Researcher: An arginine on a loop, near a pair of valines, marks this site on the anaerobic ribonucleoside-triphosphate reductase-activating protein.

The target sequence is: MNYMNYYPTDVVNGEGTRCVLFVSGCSHGCKGCYNEVAWNPNNGHEFTQELEDQIIKDLQDTRIKRKGITLSGGDPMHKRNAQQLVQLCHRIKTECPGKDIWLYTGYALEELKEDKNPYRQALLGYTDVLVDGKFEQELYDPGLRFRGSSNQRIIYLGDA

The starting design, a 91-residue minibinder, is: SLKKVEELKEKAKLILKIVKERVEKIAKDGDKPLANVVAIAKKPGGTIEDLLKELSKVKDPTEKKQEVTKILREANYLMKEVKEAIEKANQ

The two are predicted to dock like this:
């Protein structure tokens, strides 16, 4: 898996102060950032064990307390991304108790629930908050929280 | 208490720092219409509201302007929550 950017501390891609991982590769096109027209799954940097360890360390930092991590960028649910992200999410849930997982995807929740890919199902199972739907320029609304266009939804998957 | 207020003040400083760095990174790709917004971001006393006010003068509706607008609005919302929490903790 490749990633475009990792932000150890971010405040705009989900509730609270967060780590944010922007993965490479998307079958849908844009995700609200239009800086590079050549984005593909082979762009960016290799997601190494070293970066995974750094993410865990950042989430455990008591000086800069983070609410959790946001998985975004291309699409975390892309088949090239899902398997390695399941491993990361498992470590987060076991080594960083109390940290939530936000996931941005162009797939609708209904599509993901019917998907037979076991890695997508596992990744959805680790996700606390899903932001689903593709960015659509015609539906752009700068007043929306955590979304770029009005067709996107914020879905709290773990609420009782 | 005093420890909670100190934590919230440090959070406010962090929010502002992160936002300014993100604005500079986005405009670093040569978006001349955002040059004045970047200039405010580089000032030590520049606030999120100062940045939003200057951004409103940008007439060229680019995707970079949309991205910067989203960043500034979300950060401003969070900053207002932090400031309200500081006031409540001081009571």
């Amino acid at each position: 898996m490749n990633y475009m950017n990792y932000y150890p501390t971010d405040v705009v891609n989900g509730e609270g102060t967060r780590c944010v991982l922007f993965v490479s590769g998307c079958s849908h096109g844009c995700k609200g950032c239009y800086n590079e027209v050549a984005w593909n799954p082979n762009n960016g940097h290799e997601f190494t064990q070293e970066l995974e360890d750094q993410i865990i360390k950042d989430l455990q930092d008591t000086r800069i307390k983070r609410k959790g991590i946001t998985l975004s960028g291309g699409d975390p649910m892309h088949k090239r991304n899902a398997q390695q992200l399941v491993q990361l999410c498992h470590r987060i849930k076991t080594e960083c108790p109390g940290k939530d997982i936000w996931l941005y995807t162009g797939y609708a929740l209904e599509e993901l629930k019917e998907d037979k890919n076991p890695y997508r199902q596992a990744l959805l199972g680790y996700t606390d908050v899903l932001v689903d739907g593709k960015f659509e320029q015609e539906l752009y609304d700068p007043g929306l929280r955590f979304r770029g266009s009005s067709n996107q939804r914020i879905i709290y998957l773990g609420d009782a | 208490s005093l420890k909670k207020v100190e934590e919230l003040k440090e959070k406010a400083k962090l929010i502002l720092k992160i936002v300014k760095e993100r604005v500079e990174k986005i405009a670093k790709d040569g978006d001349k219409p955002l040059a004045n917004v970047v200039a405010i971001a580089k000032k030590p006393g520049g606030t999120i509201e100062d940045l939003l006010k200057e951004l409103s003068k940008v007439k060229d509706p680019t995707e970079k302007k949309q991205e910067v607008t989203k960043i500034l609005r979300e950060a401003n919302y969070l900053m207002k929550e932090v400031k309200e929490a500081i006031e409540k903790a001081n009571q």

Modeller: The binder meets the site with helices 1 and 4. All structures and binding effects here are predictions, not experimental findings.

Researcher: In helix 4, the binder's E74 touches target V12, forms a salt bridge with R145 and hydrogen-bonds to the F146 backbone. Would binding be better or worse after E74W?

Modeller: Worse, by prediction. No reliable bound arrangement emerges, probably because tryptophan is bulky and cannot pair with the arginine's charge.

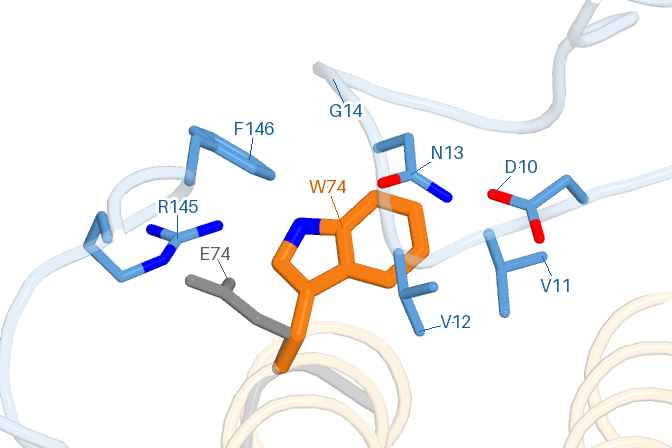
E74W near target V12, R145 and F146, overlaid on the earlier pose, with the old side chain gray, the new one orange and target residues blue. Here and below, any dashes link polar atoms that lie close in one sampled model; the text follows the consensus of the predictions, so the two can differ.

Researcher: The binder's K70 hydrogen-bonds to the backbone of target R147. Does K70A leave binding increased, decreased or unchanged?

Modeller: Decreased, in the model, and the binder's placement becomes uncertain. Alanine's side chain cannot donate that bond, which may be why.

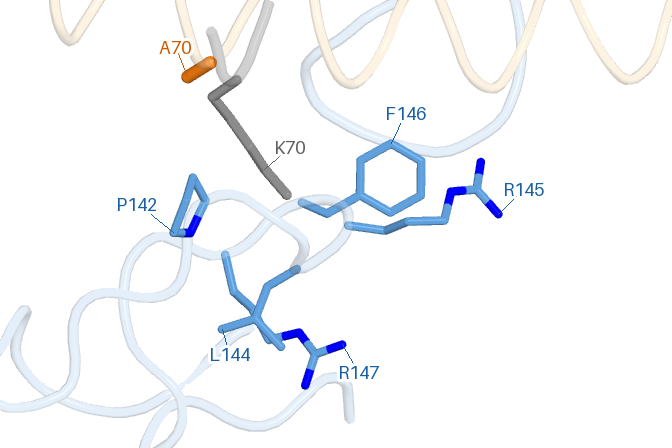
K70A near target F146 and R147.

Researcher: In helix 1, R22 lies against target Y7 and forms a salt bridge with D10. Would you expect R22Q to help engagement?

Modeller: No, it should hinder it. The model finds no convincing complex, suggesting that a neutral amide cannot replace the positive charge facing D10.

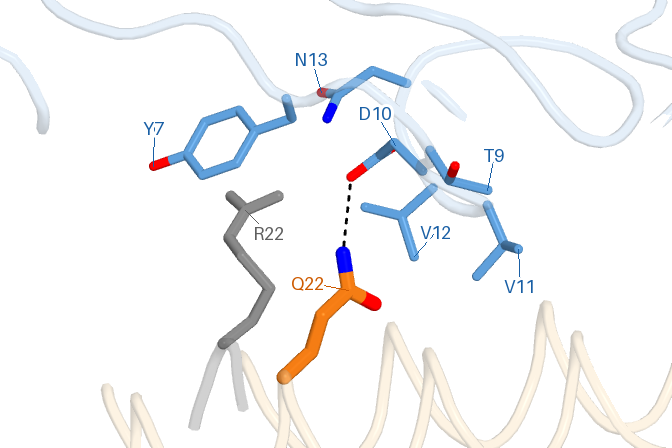
R22Q near target Y7 and D10.

Researcher: The binder's E63 rests against target Y34. Better or worse after E63Y?

Modeller: Worse, the prediction says, with no dependable docking. A second aromatic ring may be too large for the space beside Y34.

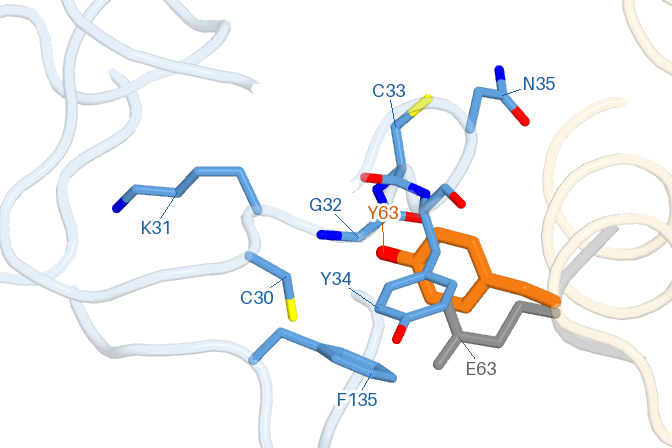
E63Y overlaid on the earlier pose, near target G32, C33 and Y34.

Researcher: The binder's Q66 contacts target Y140. How would you classify Q66W?

Modeller: As a predicted decrease in binding. The binder has no clear position, perhaps because the large indole crowds the target's loop.

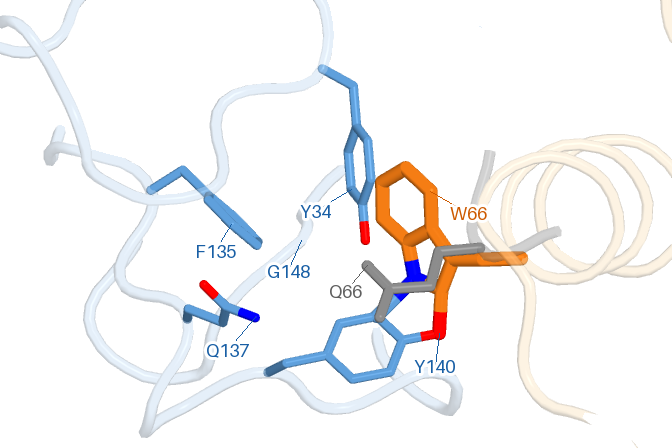
Q66W near target F135, Q137 and Y140.

Researcher: The binder's R73 leans on target P142. Should R73N help?

Modeller: Yes, it should help greatly, and this variant replaces the start as the incumbent, our best so far. N73 keeps the contact and hydrogen-bonds to the P142 backbone, which its short amide seems well placed to reach. Binder K25 and T69 also gain contacts with target Y7 and P142, respectively, though E74 loses its F146 hydrogen bond and its close fit against R145.

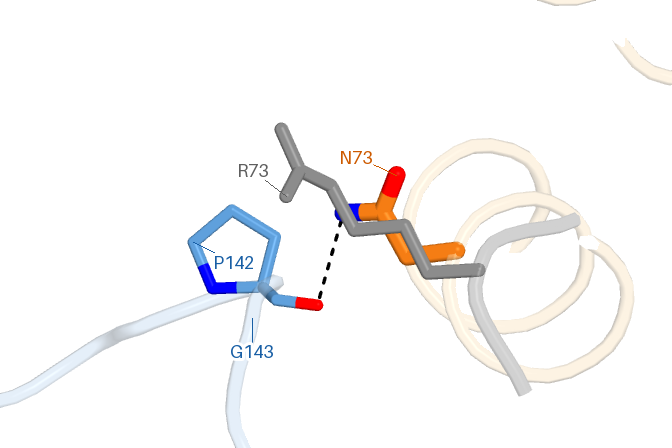
R73N near target P142 and G143.

Researcher: The incumbent's I18 sits against target T9 and V11. Would it bind better or worse after I18S?

Modeller: Worse, as modelled. Serine only grazes T9, D10 and V11. Binder R22 gains target F22 while Q66 loses Y34, but the likelier cause is the missing nonpolar surface.

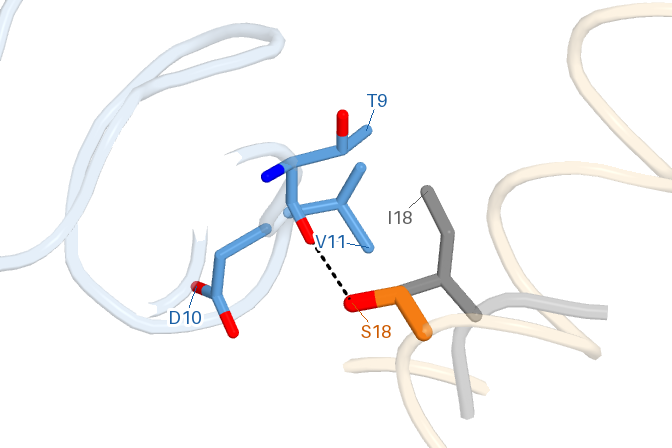
I18S near target T9, D10 and V11.

Researcher: The binder's N73 has that hydrogen bond to target P142. Is binding increased, decreased or unchanged with N73D?

Modeller: Sharply decreased, by prediction, leaving no trustworthy pose. Aspartate is about the same size but cannot donate a hydrogen bond to a backbone carbonyl. Together with arginine's showing, this suggests the position needs a short donor.

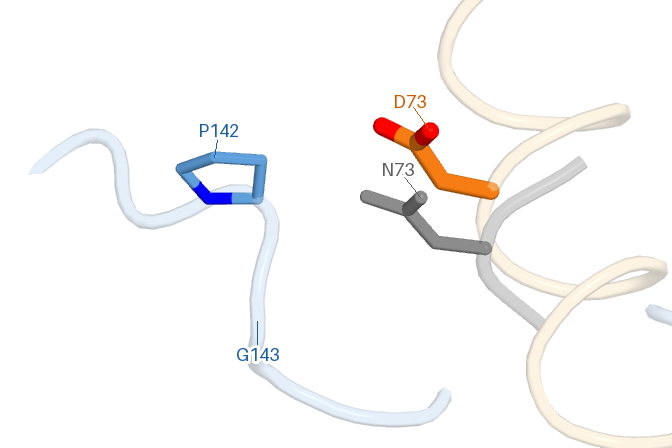
N73D near target P142 and G143.

Researcher: The binder's V19 only brushes target V12. Would V19Y help engagement?

Modeller: No, it is expected to hinder it severely. Tyrosine finds no stable contact, binder I18 loses target T9 and V11, and K25 loses Y7. The ring may push helix 1 out of position.

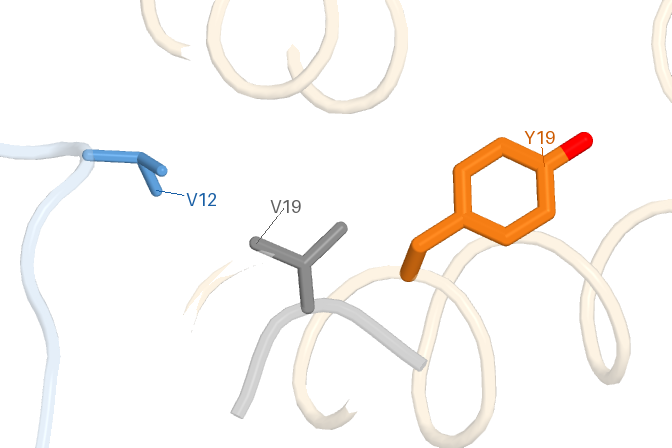
V19Y near target V12.

Researcher: In the incumbent, E63 touches target Y34 and lies near the target's similarly charged E36. Better or worse after E63P?

Modeller: Better, in the model, so this swap joins R73N in the incumbent. Proline nestles against G32 and Y34, although binder K25 loses a hydrogen bond to target N5, and Q66 loses Y34. Relieving repulsion may contribute, but tyrosine also removes the charge, so proline's compact shape probably matters.

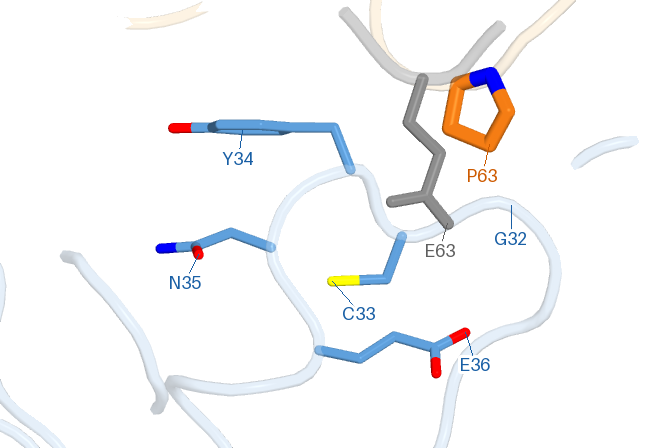
E63P near target G32, Y34 and E36.

Researcher: The binder's Q66 now hydrogen-bonds to target Q137, and meets Y140 through both packing and a backbone hydrogen bond. How would you classify Q66V?

Modeller: Predicted binding decreases. Valine touches F135 and Y140 but makes neither bond, and binder T69 loses target P142. With tryptophan also faring worse, glutamine's slim, polar side chain seems to suit this spot.

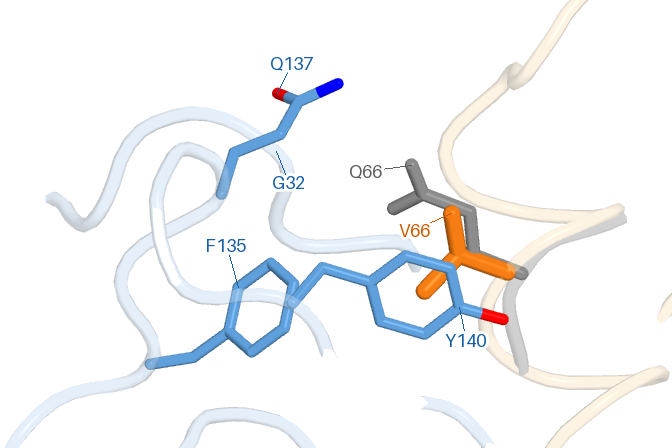
Q66V near target F135, Q137 and Y140.

Researcher: In this round, the binder's I18 contacts target T9, D10 and V11. Would you expect I18V to help?

Modeller: Yes, it should help, and the incumbent takes on the swap. Valine keeps T9 and D10 but gives up V11, so the contacts don't explain the gain. Unlike serine, it stays branched and nonpolar, and it may fit more easily than isoleucine.

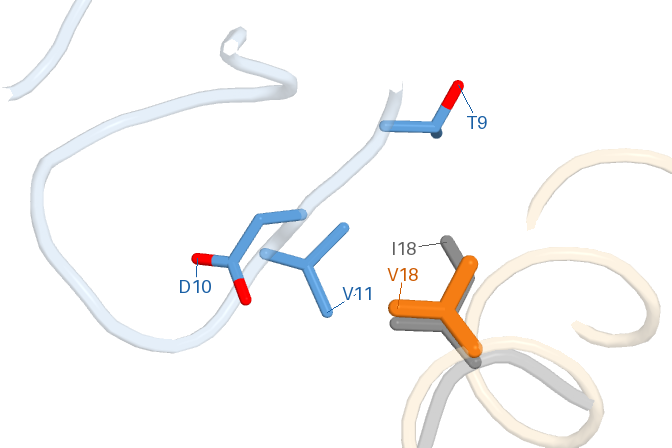
I18V near target T9, D10 and V11.

Researcher: The binder's L78 presses against target V11. Better or worse after L78S?

Modeller: Worse, as computed. Serine scarcely reaches V11, and binder I26 and P63 lose target Y34 and G32, respectively. Binder K70 gains contact with R147, and E74 recovers its R145 packing and F146 hydrogen bond, but these apparently cannot offset the lost hydrophobic contact.

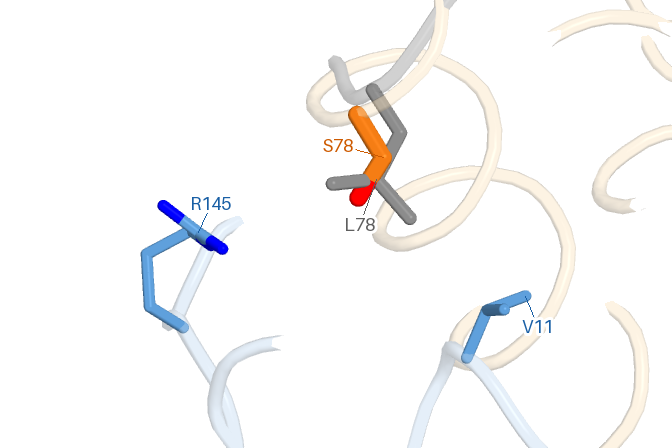
L78S near target V11 and R145.

Researcher: The binder's R22 still touches target Y7 and pairs with D10. Does R22D increase binding, decrease it or leave it unchanged?

Modeller: A decrease is predicted. Aspartate keeps the Y7 contact but puts a negative charge beside D10. Both this swap and R22Q remove the salt bridge, the likely common cause.

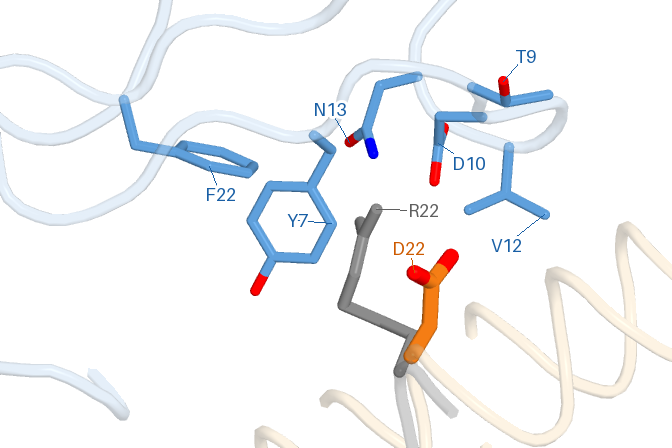
R22D near target Y7 and D10.

Researcher: The binder's Y77 lies against target R145. Would Y77F help engagement?

Modeller: No, modelled engagement seems unaffected, and the incumbent keeps tyrosine. Phenylalanine makes the same contact, suggesting the hydroxyl adds little.

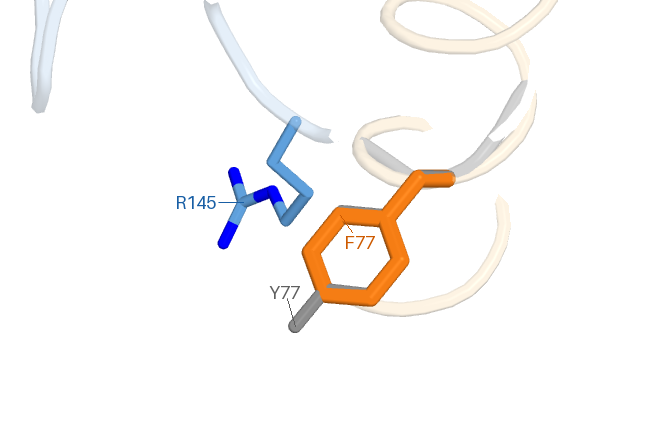
Y77F near target R145.

Researcher: Which design comes out best overall?

Modeller: The one carrying R73N, E63P and I18V. It is predicted to bind far better than the start, with a confidently modelled interface.

Its sequence is: SLKKVEELKEKAKLILKVVKERVEKIAKDGDKPLANVVAIAKKPGGTIEDLLKELSKVKDPTPKKQEVTKILNEANYLMKEVKEAIEKANQ

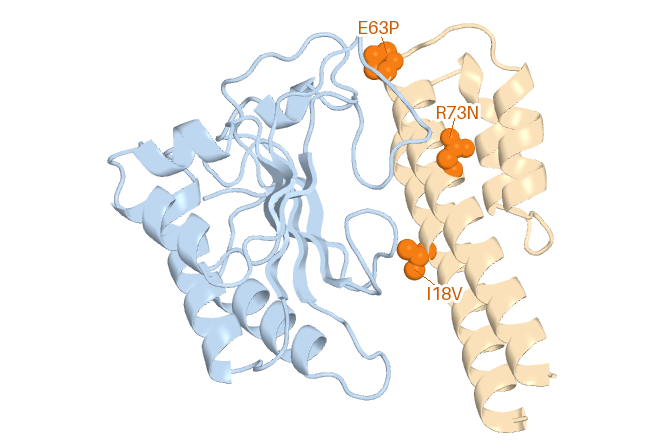
The whole final complex, with the target pale blue, the binder pale orange and side chains that differ from the start as orange spheres.

Researcher: So what does this target want from a binder?

Modeller: The predictions favor complementary charges, with binder R22 facing target D10 and binder E74 facing target R145. They also favor neutral amides along helix 4: N73 for the target's P142 backbone, and Q66 for its Q137 and Y140.

Nonpolar side chains fill in around them. Binder I15, I71 and L78 cover target V11 and V12, V18 meets target T9 and D10, and compact P63 fits against target G32 and Y34. Either tyrosine or phenylalanine serves at binder position 77, while lysine is preferred to alanine at 70, at least in the starting design.

On the binder, the predictions argue against the bulky aromatics tried at 19, 63, 66 and 74, serine at 18 or 78, aspartate at 73, and giving up the positive charge at 22.